Pyrroloquinoline-quinone synthase, a bacterial enzyme, posed a problem of mixed chemistry. At its largely helical site, tryptophans and aliphatic side chains lay among arginines, aspartates and histidines, so a partner faced both nonpolar surface to cover and polar groups that are costly to strip of water. All structures and binding outcomes described here were computed, and none was measured in an experiment.

Target sequence: MLITDTLSPQAFEEALRAKGAFYHIHHPYHIAMHNGDATREQIQGWVANRFYYQTTIPLKDAAIMANCPDAQTRRKWVQRILDHDGSHGEDGGIEAWLRLGEAVGLSRDDLLSERHVLPGVRFAVDAYLISLVAPAGRRRPAAP

Starting minibinder, 78 residues: SRAERVERIVDALMELMRFYAKKNGDITEEDFEEIRKALEDLANGKIDFKEFRKLLSKYDLEHFWEVVKVVIAYDKQN

Predicted starting complex, target first:
């Protein structure tokens, strides 16, 4: 069971930064997608930028786990990393996103190279991850 | 062909929904079959986005709605 009940000021700020990353991923495509007018390239761009965010989730989990002194809680964060990265011959969420990219006409290299990641998306996603790397003893686990 | 594209899209979306649903121990294989059928119907125009979004809300998967909308928009471009 993860400890998830009350957001500390730091956890609240981190959640706001995560929403900022989603804003930067969605906003460039917002009007076109709302109206159903998105071009193939805009849809592909959205997926590629969303994929970049998805690749940071196991990194975020590792950062949270590194500052968690409770072994039982750490084991739950390890499982979240394995869920994203895959384990025991089973693919994880990262692979599922790669397959979505292929379904919309991207190559796996288009996604893995990060060549289509917008500067604003990269900044917001990286800032979110950096905000989770805090001195020991001041971090609180994020909700699962 | 379009049928092959729709199948690839549906497969990819179902894999993502299974990943997102791992923490929600309430969703059974029968429920995923319902979701898959609805997703196929959406892609083929047999139900609208409102009906599909309601189904996602039923399973606490509404946060996945924008992914579905993006991918279905891609299908319509082809």
């Amino acid at each position: 069971m993860l400890i998830t009940d009350t957001l500390s000021p730091q956890a609240f700020e981190e959640a706001l930064r995560a929403k900022g990353a989603f804003y930067h991923i969605h906003h460039p495509y917002h009007i076109a997608m709302h109206n159903g007018d998105a071009t193939r390239e805009q849809i592909q761009g959205w997926v590629a930028n969303r994929f970049y965010y998805q690749t940071t989730i196991p990194l975020k989990d590792a950062a949270i786990m590194a500052n968690c002194p409770d072994a039982q809680t750490r084991r739950k964060w390890v499982q979240r990393i394995l869920d994203h990265d895959g384990s025991h011959g089973e693919d994880g969420g990262i692979e599922a996103w790669l397959r979505l990219g292929e379904a919309v006409g991207l190559s796996r290299d288009d996604l893995l190279s990060e060549r289509h990641v917008l500067p604003g998306v990269r900044f917001a996603v990286d800032a979110y991850l950096i905000s989770l790397v805090a001195p020991a003893g001041r971090r609180r686990p994020a909700a699962p | 062909s379009r049928a092959e594209r729709v199948e690839r899209i549906v497969d990819a979306l179902m894999e993502l929904m299974r990943f997102y649903a791992k923490k929600n121990g309430d969703i059974t294989e029968e429920d995923f079959e319902e979701i898959r059928k609805a997703l196929e119907d959406l892609a083929n125009g047999k139900i609208d986005f409102k009906e599909f979004r309601k189904l996602l809300s039923k399973y606490d998967l509404e946060h996945f709605w924008e992914v579905v909308k993006v991918v279905i928009a891609y299908d319509k471009q082809n």

At the outset, the binder's first helix lay against target Ala96, Trp97 and Leu100, while its fourth reached target Met33, Ile43, Trp46 and Val104. Each trial edited the parent sequence, the best binder at that point, and was judged against it.

## Trial 1: Ile9Ala

In the model, Ile9Ala seemed unfavorable to binding. Either side chain at this first-helix position only grazed target Ala103, but with alanine, binder Val71 lost its packing against target Val104. The larger isoleucine may have supported the interface indirectly, and it was retained.

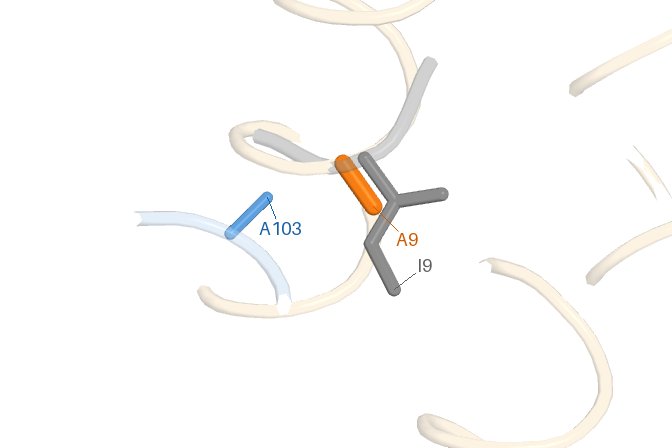
Ile9Ala beside target Ala103, with the old side chain in gray, the new one in orange and the target in blue. Dashes in these pictures mark polar contacts in a single prediction; the text goes by what most predictions agree on, which may be fewer bonds.

## Trial 2: Arg8Val

Arg8Val was predicted to destabilize the complex. In the first helix, valine rested against target Ala103, which arginine had only brushed, and binder Gln77 gained a hydrogen bond to the backbone of target Gly36. These gains did not explain the setback, and the edit was dropped.

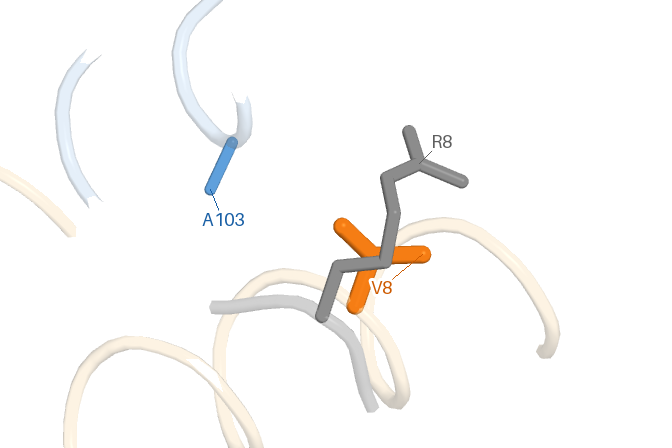
Arg8Val beside target Ala103.

## Trial 3: Ile9Val/Glu15Ile

When Ile9Val/Glu15Ile was introduced, the computed verdict was severe impairment, and the binder could not be placed reliably. In the parent sequence, Ile9 skimmed target Ala103, while Glu15, on the same helix, formed a salt bridge with target Arg99. Isoleucine cannot make that pairing, but neither discarded edit was tested alone.

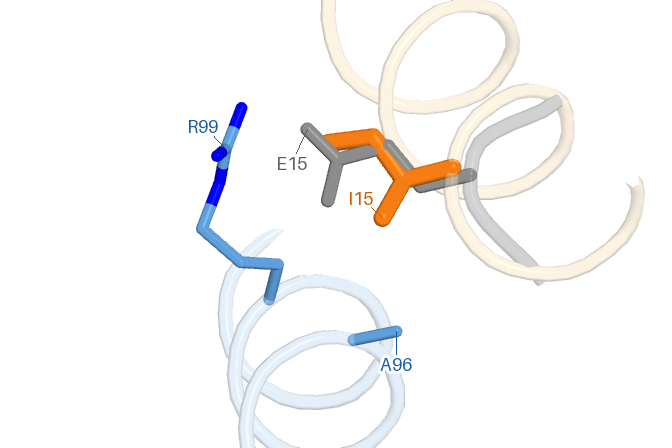
Glu15Ile with target Ala96 and Arg99.

## Trial 4: Glu66Met

Predicted binding with Glu66Met was better than that of the parent sequence. The fourth-helix glutamate had lightly touched target Trp46, whereas methionine made no persistent target contact. Elsewhere, binder Tyr20 gained a hydrogen bond to target Trp97. Removing a charge beside an aromatic patch perhaps let the helices settle differently. The edit was carried forward.

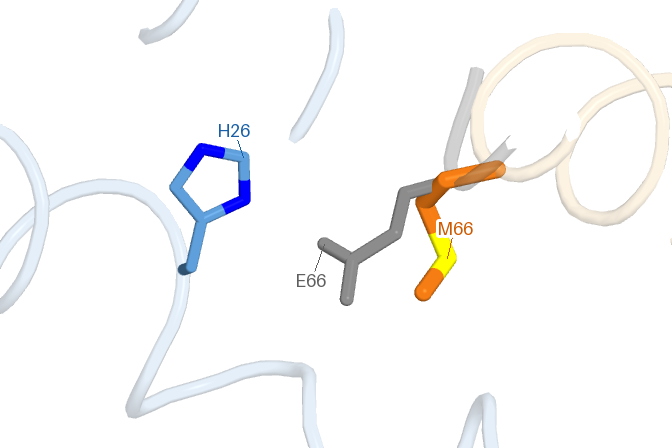
Glu66Met with target His26.

## Trial 5: Glu15Ser/Ala73Asn

Glu15Ser/Ala73Asn seemed inconsequential for modelled binding. Serine gave up the salt bridge to target Arg99, making only faint contact with it and Ala96. In the fourth helix, asparagine extended alanine's light touch on target Ile43 to Met33 and Gly36. Binder Tyr20 gained a hydrogen bond to target Arg50, possibly offsetting the lost ion pair. Neither edit was adopted.

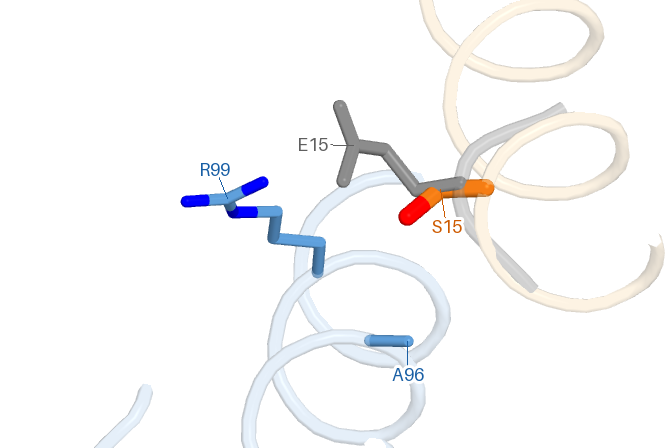
Glu15Ser with target Ala96 and Arg99.

## Trial 6: Ala73Asn

Ala73Asn alone left the predicted stability of the complex about unchanged. Asparagine again brushed target Met33 and Gly36 as well as Ile43, and binder Tyr74 gained a hydrogen bond to target Arg40. The parent sequence stood. By comparison, Glu15Ser had apparently cost little in the previous trial.

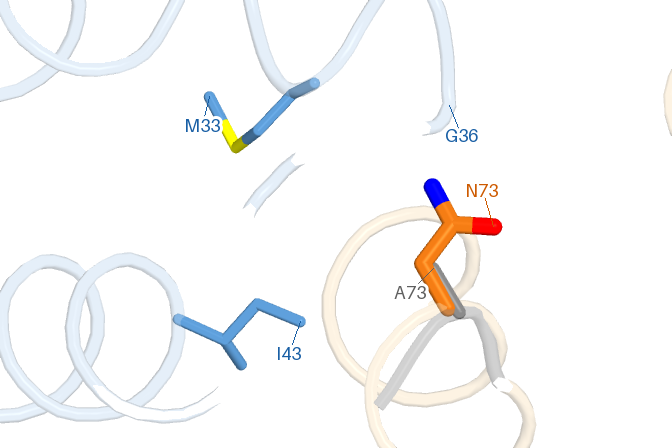
Ala73Asn with target Met33, Gly36 and Ile43.

## Trial 7: Phe19Tyr/Tyr74Gln/Asn78Asp

With Phe19Tyr/Tyr74Gln/Asn78Asp, the prediction was a large impairment, and no dependable bound structure emerged. Phe19 of the first helix had lain against target Asp83, His84 and Gly93. Tyr74 of the fourth had covered target Arg40, Ile43 and Val104 and hydrogen-bonded to the Val104 backbone, while the terminal Asn78 grazed Arg40. Losing the broad tyrosine ring was a plausible cause, although the rejected edits could not be separated.

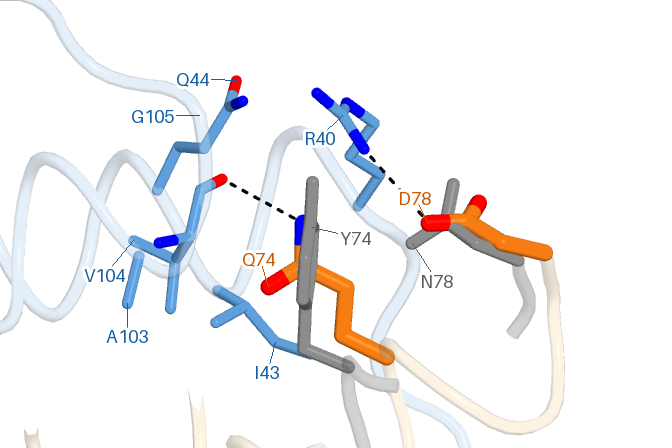
Tyr74Gln/Asn78Asp among target Arg40, Ile43, Gln44 and Val104.

## Trial 8: Arg8Lys/His63Ser

Computed binding for Arg8Lys/His63Ser was about equal to that of the parent sequence. Lysine sat more closely against target Ala103 than arginine had. Serine, in the fourth helix, skimmed target Pro9 and Gln10, where histidine had held no lasting contact. These additions brought no net benefit, and the pair was set aside.

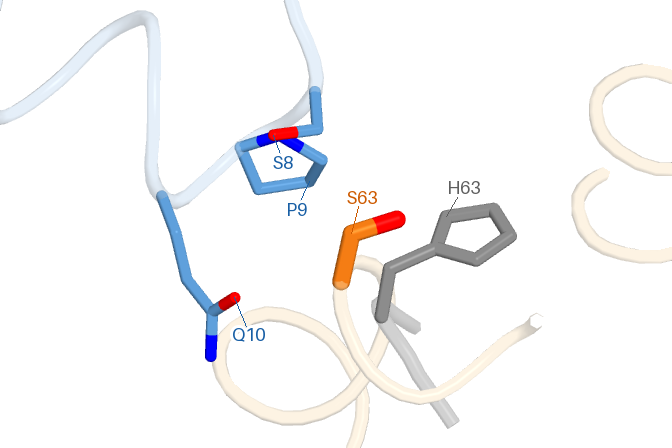
His63Ser with target Ser8, Pro9 and Gln10.

## Trial 9: Tyr20Arg/Val67Leu/Lys69Glu

Tyr20Arg/Val67Leu/Lys69Glu appeared strongly unfavorable to predicted binding, leaving the binder's position uncertain. Tyr20 had hydrogen-bonded from the first helix to target Trp97. On the fourth, Val67 had nestled against target Trp46 and Trp97, and Lys69 had brushed target Met33 and His34. A new charge or extra bulk beside the tryptophans could have been responsible, as could the charge reversal. None was kept.

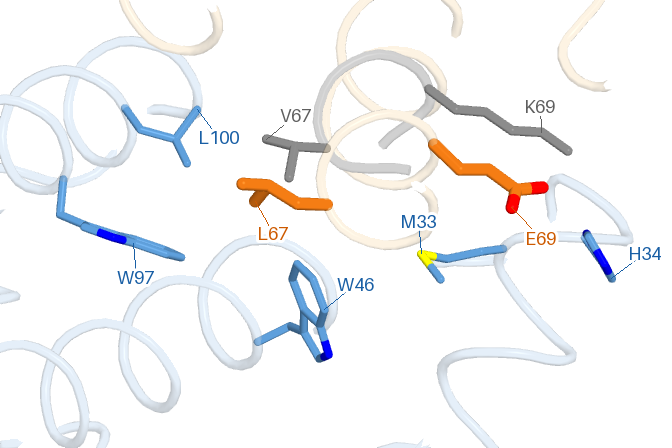
Val67Leu/Lys69Glu with target Met33, His34, Trp46 and Trp97.

## Trial 10: Ala12His/Leu16Phe/Lys22Arg

Ala12His/Leu16Phe/Lys22Arg greatly destabilized the modelled complex, which no longer had a well-defined arrangement. Along the first helix, Ala12 had fitted against target Leu100 and Leu16 against target Ala96, Trp97 and Leu100, while Lys22 just reached target Asp83. The rings may have overcrowded this snug patch, though no single edit was isolated. All were discarded.

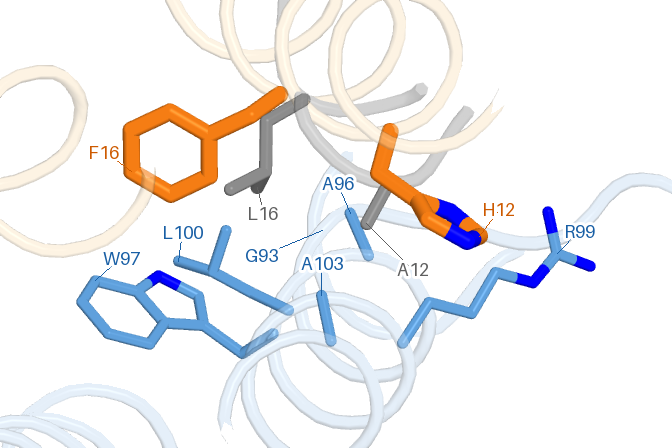
Ala12His/Leu16Phe with target Ala96, Trp97, Arg99 and Leu100.

## Trial 11: Arg8Lys/Val67Pro

When Arg8Lys/Val67Pro was introduced, predicted binding was impaired. Lysine, like arginine, only grazed target Ala103 here. Proline preserved valine's packing with target Trp46 but lost that with Trp97. Lacking an amide hydrogen, it may also have disturbed the fourth helix. The parent sequence was retained.

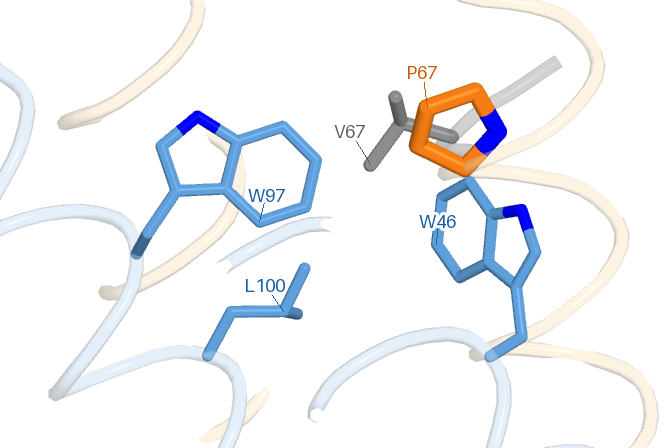
Val67Pro with target Trp46, Trp97 and Leu100.

## Trial 12: Val67Pro

With Val67Pro alone, expected binding was again worse than that of the parent sequence. Packing against target Trp46 survived and that against Trp97 did not. Proline thus sufficed to produce a loss without Arg8Lys, and valine stayed, probably favored because it spanned both indole rings.

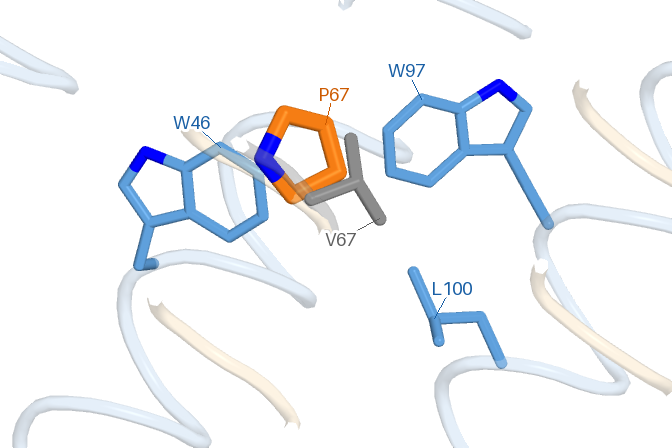
The single edit Val67Pro with target Trp46, Trp97 and Leu100.

## Trial 13: Phe19Gln/Lys69Leu

Phe19Gln/Lys69Leu seemed highly unfavorable to computed binding and yielded no trustworthy placement. Lys69 had made only glancing contact with target Met33 and His34, whereas Phe19 had covered target Asp83, His84 and Gly93. Exchanging that flat ring for a flexible amide was the likelier cause, though an unproven one. The pair was rejected.

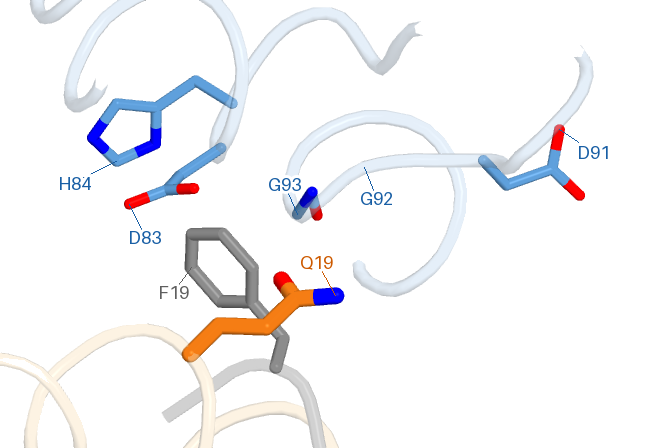
Phe19Gln with target Asp83, His84 and Gly93.

## Trial 14: Arg8Lys/Ala73Asn

Arg8Lys/Ala73Asn was predicted to stabilize the complex, and both edits joined the parent sequence. Binder Lys8 and Ile9 now pressed against target Ala103, formerly only grazed, and Asn73 brushed target Met33, Gly36 and Ile43. The gain came even though binder Arg5 approached the like-charged target Arg40. Ala73Asn alone had been neutral, so lysine evidently helped in this setting, although it had brought no gain alongside His63Ser.

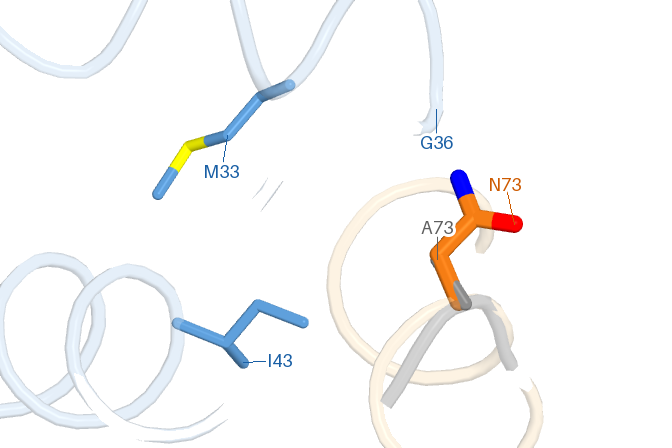
Ala73Asn beside target Met33, Gly36 and Ile43.

## Trial 15: Ala12Met/Leu16Gln/Gln77Asn

For Ala12Met/Leu16Gln/Gln77Asn, the modelled verdict was severe impairment, without a reliable bound geometry. The edits enlarged the residue facing target Leu100, put a polar amide where leucine had met target Ala96, Trp97 and Leu100, and shortened a fourth-helix glutamine that had rested on target Ala38 and hydrogen-bonded to the Gly36 backbone. Any of these could have contributed, and none was retained.

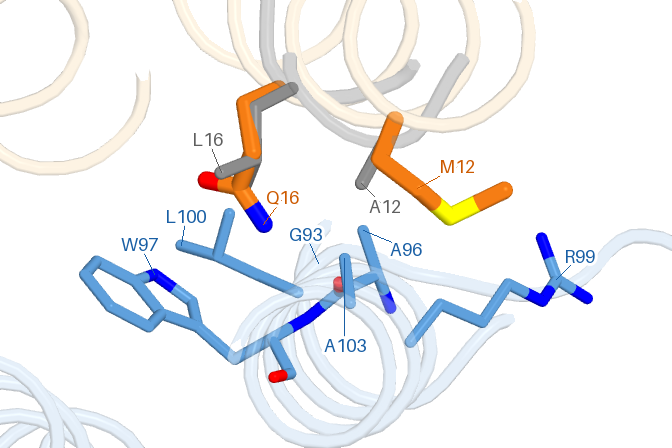
Ala12Met/Leu16Gln with target Ala96, Trp97, Arg99 and Leu100.

## Trial 16: Gly25Pro/Glu33Arg/Lys69Leu

Predicted binding for Gly25Pro/Glu33Arg/Lys69Leu surpassed that of the parent sequence, and all three edits were carried forward. Binder positions 25, in a loop, and 33, in the second helix, had no sustained target contact before or after. Leucine surrendered lysine's packing and backbone hydrogen bond with target His34, merely skimming it and Met33. Binder Glu15 gained packing against target Ala96, while Lys8 lost its hold on target Ala103. These contacts did not explain the gain, which may have arisen within the binder, for example from a stiffer loop.

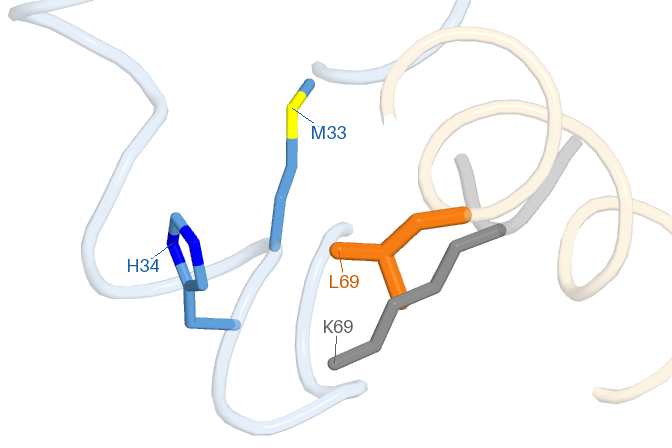
Lys69Leu with target Met33 and His34.

## Trial 17: Glu15Ser

Placed in the new parent sequence, Glu15Ser seemed strongly unfavorable to predicted binding and was rejected. Glutamate had packed against target Ala96 and Arg99 and formed a salt bridge with the latter, despite lying near target Asp91. Serine scarcely reached Ala96 or Arg99. Binder Tyr74 also lost a hydrogen bond to target Gln44, and binder Arg5 no longer lay close to target Arg40. Because serine had been tolerated in trial 5, the value of glutamate apparently depended on the surrounding sequence.

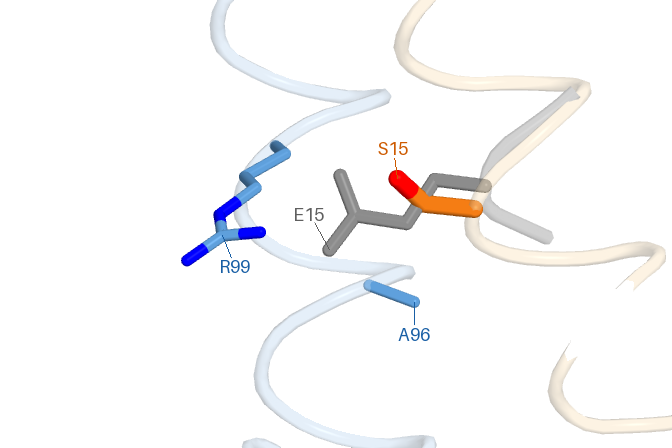
Glu15Ser beside target Ala96 and Arg99.

## What the site favored

The best design came from trial 16 and was predicted to bind far better than the start, with a confidently modelled interface. It carried Arg8Lys/Gly25Pro/Glu33Arg/Glu66Met/Lys69Leu/Ala73Asn.

Final sequence: SRAERVEKIVDALMELMRFYAKKNPDITEEDFREIRKALEDLANGKIDFKEFRKLLSKYDLEHFWMVVLVVINYDKQN

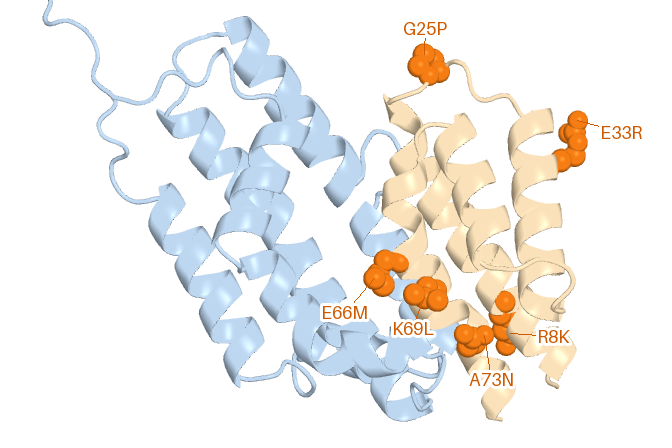
The final complex, with the target in pale blue, the binder in pale orange and side chains that differ from the start as orange spheres.

The predictions favored a nonpolar core preserved from the start. Binder Ala12, Leu13 and Leu16 supplied small or aliphatic side chains around target Leu100, with Ile9 beside target Ala103. Binder Val67 met both target Trp46 and Trp97, while Val70 and Val71, never edited, extended the packing to target Met33, Ile43 and Val104. Aromatic residues flanked this core, binder Phe19 at target His84 and binder Tyr74 at target Arg40, Ile43 and Val104.

The favored polar contacts included an acidic side chain at binder position 15 for target Arg99, important in the final sequence, and hydrogen bonds from binder Tyr20, Gln77 and Asn78 to target Trp97, the Ala38 backbone and Arg40, respectively. Gains came from edits at the rim or away from the interface, most clearly methionine in place of glutamate at 66. The predictions argued against alanine at binder position 9, valine at 8 and proline at 67. On the evidence of combined edits only, they also discouraged added bulk or polarity at 12 and 16, and replacement of the aromatic residues at 19, 20 and 74.